Scientist: What is the target?

Colleague: It is U6 snRNA-associated Sm-like protein LSm1, from Digenea. The site consists mostly of strands and loops, with exposed isoleucines among charged side chains.

Scientist: The target sequence is: MLKRTYPGSASLFQDIGKKMIIYLRDSHIYIGYLRIIDQFGNIVIHQAVERVHVGKKFCDIHRGILIIRGENIILIGEVRSDASVEETLERVSEKEIHELQAQELASRKALARKRAQLFAERGLGIPDLSDLMLDDC

Our starting minibinder, 86 residues long, is: SSYIRLFIPDGGLYLMYPVDPNVTAEDVRQMRRVIRVYRRDLREARRRARGGSEAALRRVRYYERSVELHEEYLAEMERRVAAAAQ

This is the structural model for those sequences.
């Protein structure tokens, strides 16, 4: 067996073949078997599911084989058992989780519109555009 | 279980877990999609290396080897699927 000398990736190399949970920068969560790792931290996982959450409800959606770019990973860990996720979260169907996502998005859009209306009524315009346009000089 | 560990001469280490004996035709199709991603990265690396930068040329060699290794992995997957069909 070749020795691993690369800091930062040493525990990941020891995890080859294990079932892993991966949290991405865009808030996607994947669970699958770690099959391929390269030196940039890109990984290929097999038998992958995407875990989607809305509130205390979740669904695992089958994805199969995925490549995940190392720059997109914020956290990766081993899944050692099917322990206790259902003790704290309710599993629902793919249809239901997508309906809940749509409801949550619609609620956020309605709030954003109401906030924009209130800002317009008070003469504030788009909040603090000078900060958005700043080069801080 | 055992796994393939590969040393890439430009300082990279590549780790590939042995192909699952239960691999399916759908797995093969999905792995072809993964290889297309690596081939896209290789094309981009070659474009960026047109200026002759030594660092950019090392990156090209890395992706060339990476594509080769992934294609070898896919070939083993294909052999297992073919064998299971007989």
């Amino acid at each position: 067996m070749l020795k691993r000398t690369y800091p930062g990736s040493a525990s990941l190399f020891q995890d080859i073949g294990k079932k892993m949970i991966i949290y991405l920068r865009d808030s996607h969560i994947y669970i699958g078997y770690l099959r391929i790792i390269d030196q940039f931290g890109n990984i290929v996982i097999h038998q992958a599911v995407e875990r989607v959450h809305v509130g205390k409800k979740f669904c695992d959606i089958h994805r199969g084989i995925l490549i995940i770019r190392g720059e997109n990973i914020i956290l990766i860990g081993e899944v050692r058992s099917d322990a206790s996720v259902e003790e704290t979260l309710e599993r629902v169907s793919e249809k239901e989780i997508h309906e809940l996502q749509a409801q949550e998005l619609a609620s956020r859009k309605a709030l954003a519109r109401k906030r924009a209306q209130l800002f317009a009524e008070r003469g504030l315009g788009i909040p603090d555009l000078s900060d958005l346009m700043l080069d801080d000089c | 279980s055992s796994y393939i560990r590969l040393f890439i001469p430009d300082g990279g280490l590549y780790l590939m877990y042995p192909v699952d004996p239960n691999v399916t035709a759908e797995d093969v199709r999905q792995m072809r999609r993964v290889i297309r991603v690596y081939r896209r990265d290789l094309r981009e690396a070659r474009r960026r290396a047109r200026g002759g930068s030594e660092a950019a040329l090392r990156r090209v060699r890395y992706y060339e080897r990476s594509v080769e290794l992934h294609e070898e992995y896919l070939a083993e997957m294909e052999r297992r699927v073919a064998a299971a069909a007989q």

How do they fit together?

Colleague: The complex structures are all predicted, and every effect on binding is judged by calculation rather than measurement. The binder's second strand and the following loop pair with the backbone of target Ile37 and Arg35. Its first helix lies across target Ile65 and Ile67, while its second reaches target Ile36 and Phe40.

Scientist: With the starting design as the current lead, what does Leu13Lys/Tyr17Asp do?

Colleague: It scores below the start. Binder loop residue Leu13 rests against target Phe13, and binder Tyr17 against target Ile16, Gly17 and Arg35. The candidate has no reliable placement. Charges may suit these largely nonpolar contacts poorly, though neither edit is isolated.

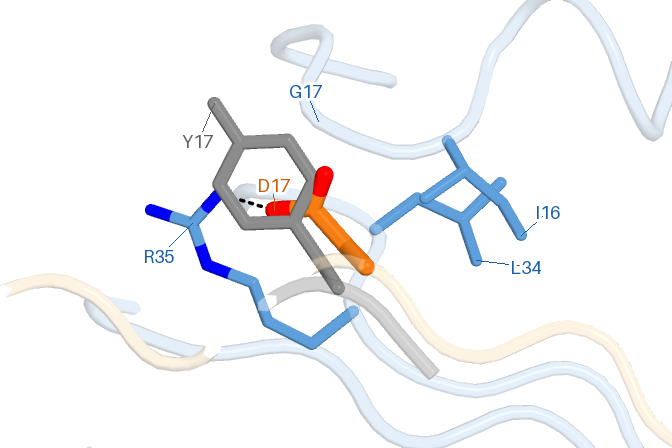
Tyr17Asp near target Ile16, Gly17 and Arg35, with the old side chain gray, the new one orange and target residues blue. Only one of the repeated predictions is pictured each time, with dashes for its possible hydrogen bonds; only those that persist from model to model count as bonds in the text.

Scientist: What about Arg40Pro?

Colleague: That is expected to hurt. It removes a positive charge close to target Arg69, but the docking becomes uncertain. Proline lacks a backbone hydrogen-bond donor and probably disturbs the first helix.

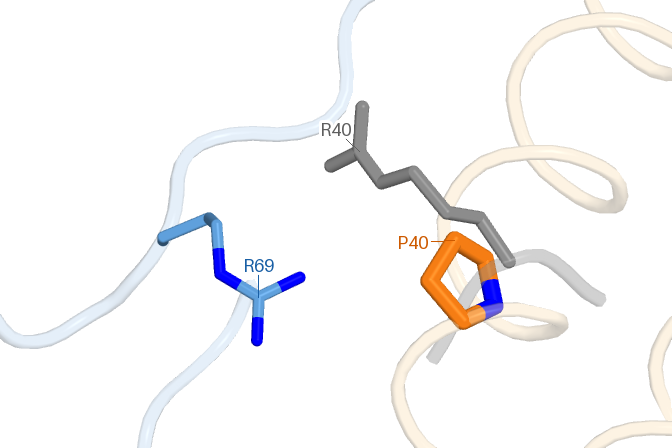
Arg40Pro beside target Arg69.

Scientist: And Arg5Gln/Tyr73Phe?

Colleague: The pair is disfavored by the calculation. Binder Arg5, in the first strand, has no consistent target contact, while Tyr73, in the second helix, lies against target Ile36 and His46. Phenylalanine keeps the ring and drops the hydroxyl, but no dependable complex emerges, and either edit could be responsible.

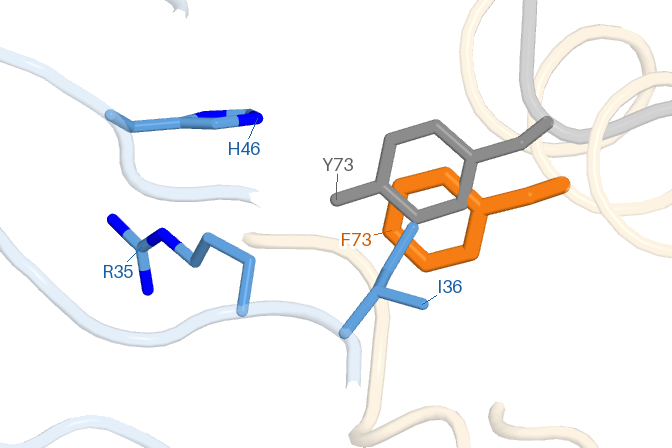
Tyr73Phe with target Arg35, Ile36 and His46.

Scientist: How does Gln30Met/Tyr63Arg fare?

Colleague: It is predicted to diminish binding. In the binder's first helix, Gln30 hydrogen-bonds to the backbone of target Arg63 and Ile65; in its second, Tyr63 only grazes target Phe40. Methionine cannot reproduce those bonds, which may contribute to the unresolved placement, as may the new charge.

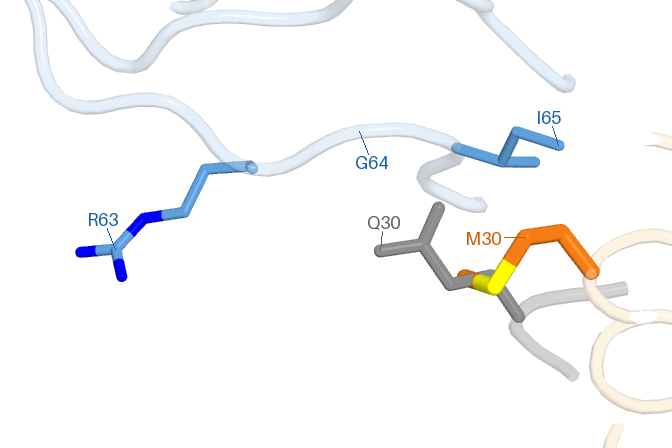
Gln30Met alongside target Arg63, Gly64 and Ile65.

Scientist: What happens with Arg5Leu/Val37Ala?

Colleague: This candidate is computed to be unfavorable, and its position on the target is unclear. Binder Val37, in the first helix, touches target Ile67, and alanine may be too short to do so. The edit at position 5 could also matter.

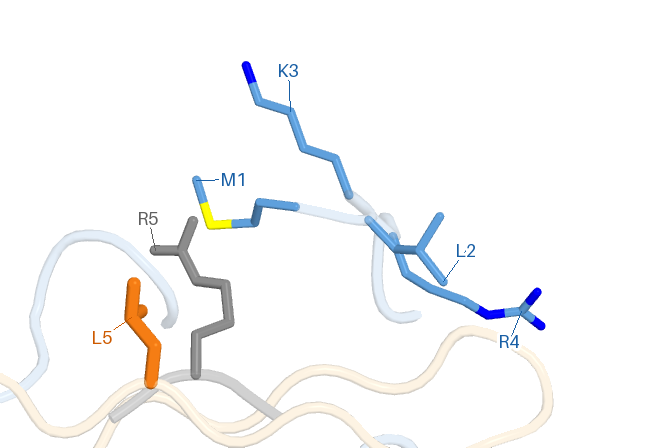
Arg5Leu with target Met1, Leu2, Lys3 and Arg4.

Scientist: And Arg5Met by itself?

Colleague: It scores below the current lead, without a trustworthy docking. Binder Arg5 has no lasting partner on the target, so the contacts do not explain this.

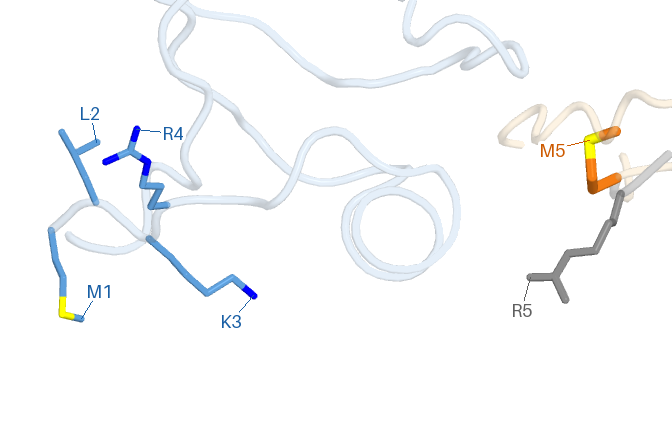
Arg5Met with target residues Met1 through Arg4.

Scientist: What comes of His70Trp?

Colleague: The calculation disfavors it. Binder His70 sits in the second helix against target Ile36. With tryptophan, the prediction settles on no clear arrangement, perhaps because the larger ring is hard to accommodate.

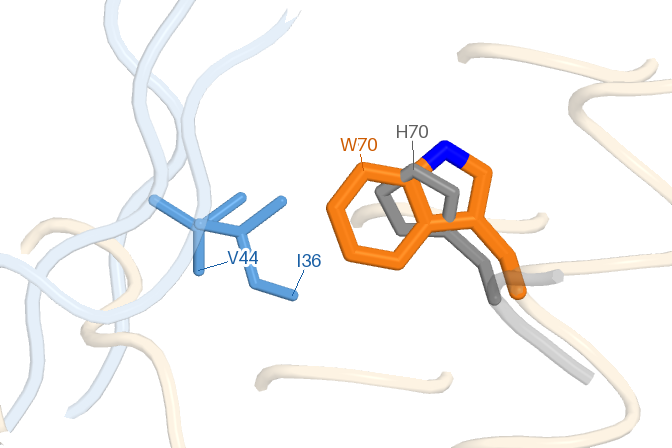
His70Trp laid onto the earlier design's pose, near target Ile36 and Val44.

Scientist: How about Tyr3Trp?

Colleague: It scores about level with the current lead and is not kept. Binder Tyr3, in a loop, touches target Ile16, whereas tryptophan finds no regular partner. That contact seems dispensable.

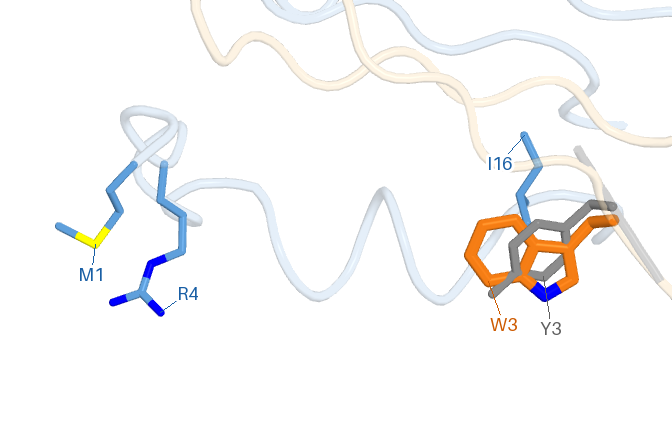
Tyr3Trp with target Met1, Arg4 and Ile16.

Scientist: What does Gln30Phe do?

Colleague: It is expected to hurt. Phenylalanine has no amide to replace glutamine's hydrogen bonds to the backbone of target Arg63 and Ile65, which plausibly explains why the binder can no longer be placed with confidence.

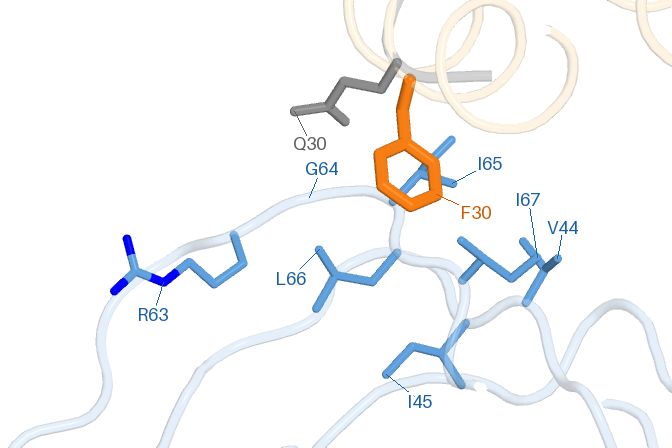
Gln30Phe superimposed on the earlier design's pose, with target Val44 and Arg63 through Ile67.

Scientist: And Asp41Glu?

Colleague: The edit is computed to be unfavorable. Binder Asp41 forms a salt bridge from the first helix to target Arg69. Glutamate keeps the charge, yet the complex becomes uncertain, suggesting that side-chain length matters too.

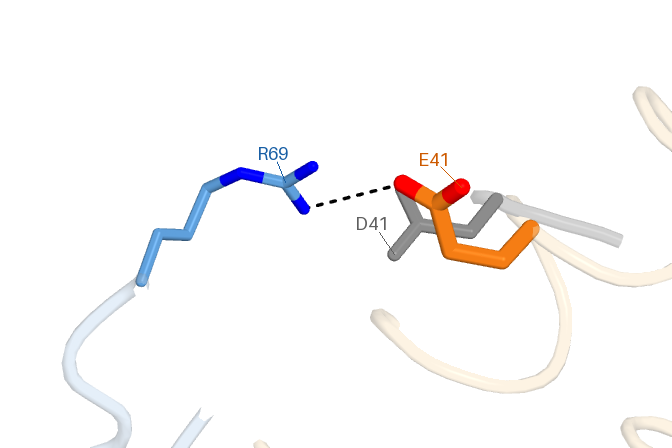
Asp41Glu next to target Arg69.

Scientist: Where does Tyr3Leu/Tyr17Thr land?

Colleague: It is predicted to leave binding about unchanged, so the current lead stays. Binder Leu3 loses the contact with target Ile16. Binder Thr17 gives up target Gly17 but still touches Ile16 and Arg35, keeping the backbone hydrogen bond to the latter, so a ring seems unnecessary there. Elsewhere, binder Leu13 gains a backbone hydrogen bond to target Gln39, while binder Leu15 loses its packing against target Ile37.

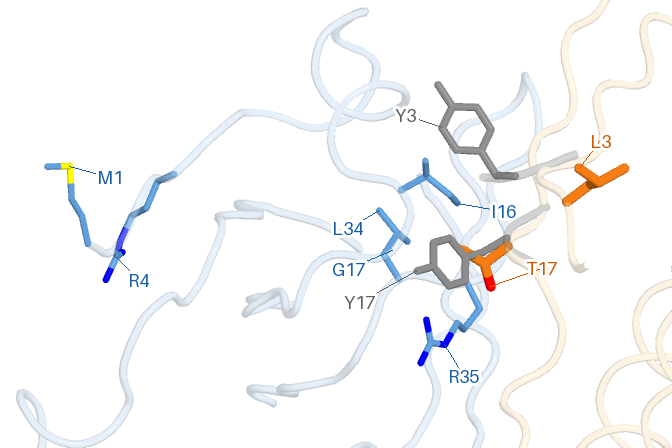
Tyr3Leu/Tyr17Thr with target Ile16, Gly17 and Arg35.

Scientist: What about Tyr38Ala?

Colleague: That is predicted to diminish binding. From the first helix, binder Tyr38 both hydrogen-bonds to target Asp38 and leans on target Ile67. Alanine has neither hydroxyl nor ring, a likely reason that no convincing fit appears.

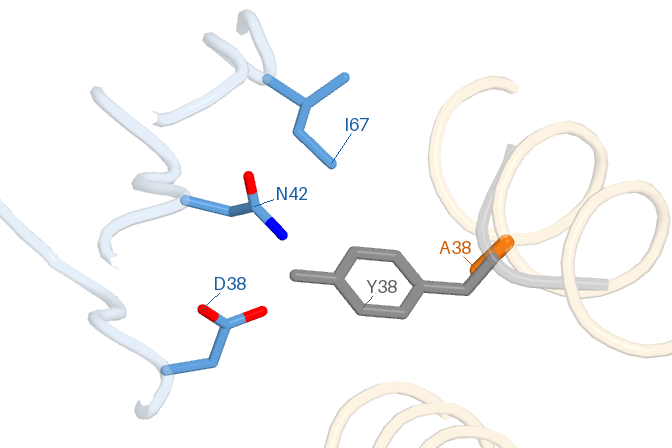
Tyr38Ala laid onto the earlier design's pose, with target Asp38, Asn42 and Ile67.

Scientist: How does Arg5Trp/Val37Met compare?

Colleague: It scores below the current lead, and its docking is doubtful. Methionine may fit against target Ile67 less neatly than compact valine, but binder Arg5 is replaced too, so the effects cannot be separated.

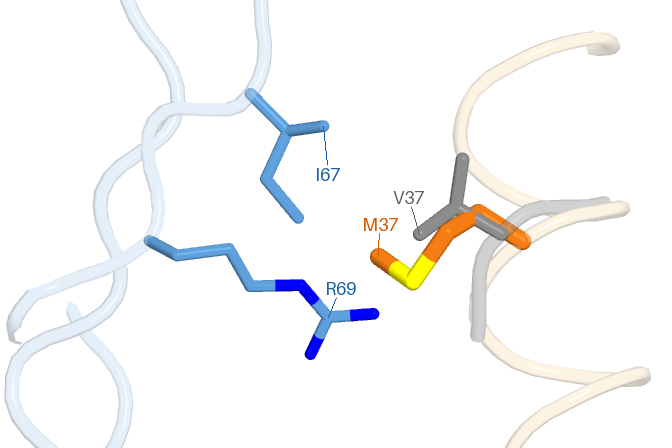
Val37Met near target Ile67 and Arg69.

Scientist: And Gln30Tyr?

Colleague: Tyrosine is disfavored by the calculation, with no well-defined complex. Its hydroxyl can form hydrogen bonds, but at the end of a rigid ring it probably cannot meet the target backbone as glutamine's amide does.

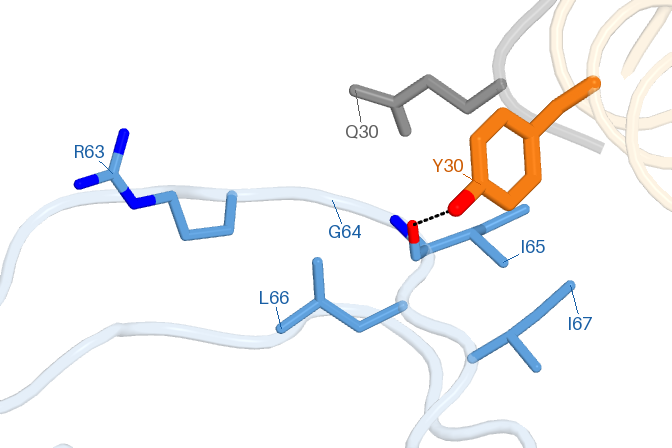
Gln30Tyr beside target residues Arg63 through Ile67.

Scientist: What is the result for Val37Gln?

Colleague: It is expected to hurt. A small hydrophobic neighbor of target Ile67 becomes longer and polar, and the placement turns unreliable. Since this edit comes alone, it gives more direct evidence that valine suits the spot.

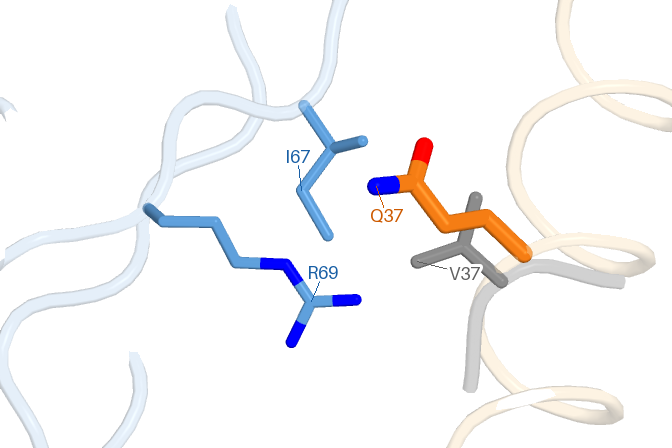
Val37Gln with target Ile67 and Arg69.

Scientist: And the combination Gln30Leu/Val37Gln?

Colleague: It is computed to be unfavorable, with the binding geometry unresolved. Leucine cannot make glutamine's bonds to the target backbone, but Val37Gln is already disfavored alone, so leucine's share is unknown.

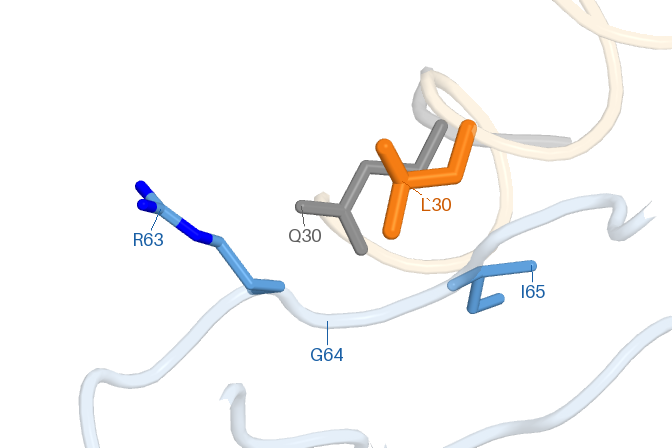
Gln30Leu overlaid on the earlier design's pose, with target Arg63, Gly64 and Ile65.

Scientist: What does Met31Phe do?

Colleague: It scores far above the starting design and becomes the current lead. Binder Met31, in the first helix, only brushes target Ile36, whereas phenylalanine presses against both Ile36 and Ile65 of the target. Binder Val34 also gains contact with target Val44. The broad, rigid ring probably fills space between the isoleucines, joining separate contacts into a continuous hydrophobic patch.

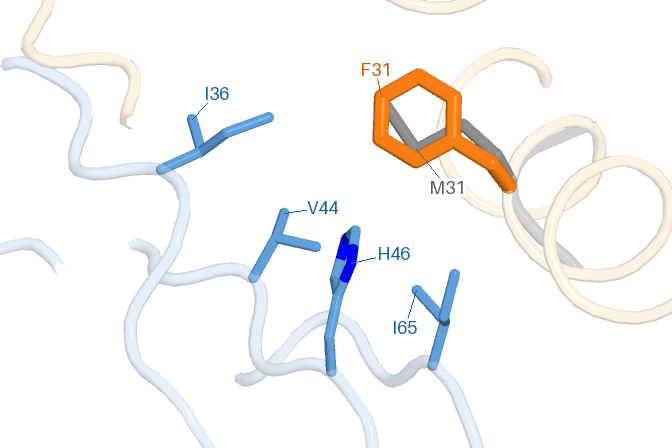
Met31Phe among target Ile36, Val44, His46 and Ile65.

Scientist: With Phe31 carried forward, what about Tyr14Phe?

Colleague: It is predicted to boost binding, and it joins the current lead. Either ring, on the binder's second strand, lies against target Ile36 and Asp38, so the contacts do not explain the gain. Possibly phenylalanine avoids the cost of partly burying a hydroxyl without a good partner.

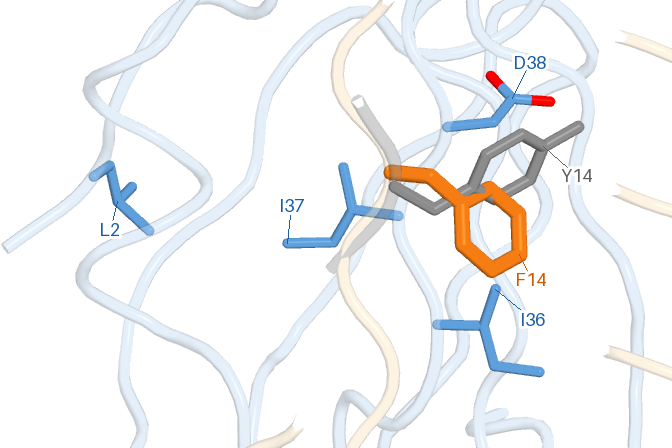
Tyr14Phe with target Ile36, Ile37 and Asp38.

Scientist: And Ser66Ala/His70Leu on top of that?

Colleague: The pair is favored by the calculation and is kept. Both sit in the binder's second helix. Neither serine nor alanine at 66 makes a persistent target contact, and Leu70 only skims target Ile36, where histidine rests more fully. Added contact is therefore no explanation. Alanine and leucine both favor helices and may steady the binder, but neither edit can take the credit alone.

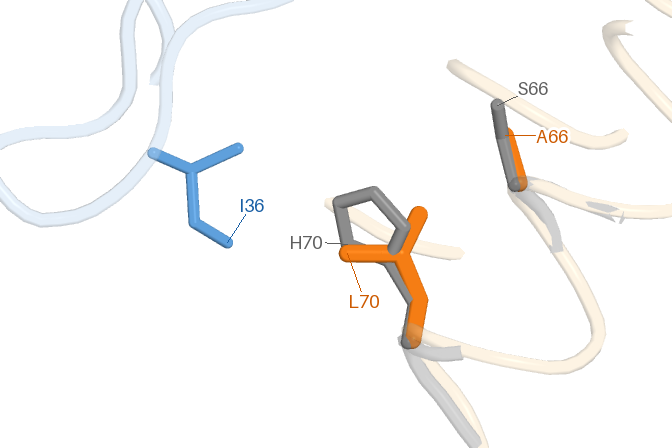
Ser66Ala/His70Leu with target Ile36.

Scientist: Which design is best overall?

Colleague: The one carrying Tyr14Phe/Met31Phe/Ser66Ala/His70Leu, which scores far above the start and has a confidently predicted interface. Its sequence is: SSYIRLFIPDGGLFLMYPVDPNVTAEDVRQFRRVIRVYRRDLREARRRARGGSEAALRRVRYYERAVELLEEYLAEMERRVAAAAQ

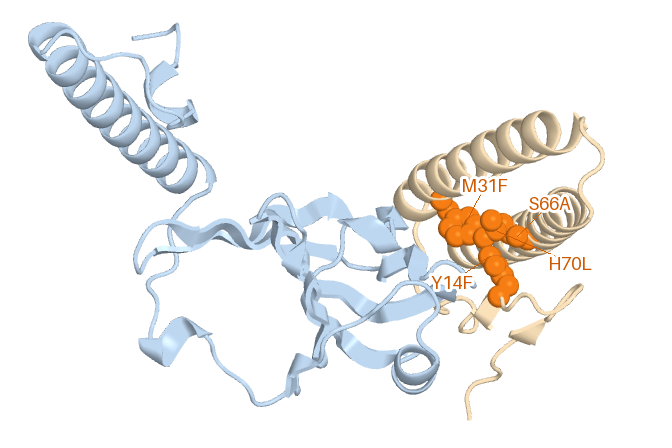
The final complex, with the target pale blue, the binder pale orange and the side chains that differ from the start as orange spheres.

Scientist: So what does this target want from a binder?

Colleague: The predictions favor hydrophobic cover for its isoleucines, framed by well-placed polar contacts. Binder position 31 stands out, with phenylalanine spanning target Ile36 and Ile65. Binder Phe14 also covers target Ile36, and binder Val34 and Val37 meet target Ile67. Binder residues 13, 15 and 17 pair with the backbone of target Gln39, Ile37 and Arg35, with the leucines at 13 and 15 against target Phe13.

Among the binder's polar residues, the calculations favor Gln30 for the target backbone, Tyr38 for target Asp38, and the short Asp41 for target Arg69. They also prefer alanine and leucine together at binder positions 66 and 70, and keeping binder Arg5, for no evident interface reason. Binder positions 3 and 17 appear to allow some variation.

The predictions argue against proline at binder position 40, tryptophan at 70, aromatic rings at 30, glutamine at 37, alanine at 38, glutamate at 41, and the combination of lysine at 13 with aspartate at 17.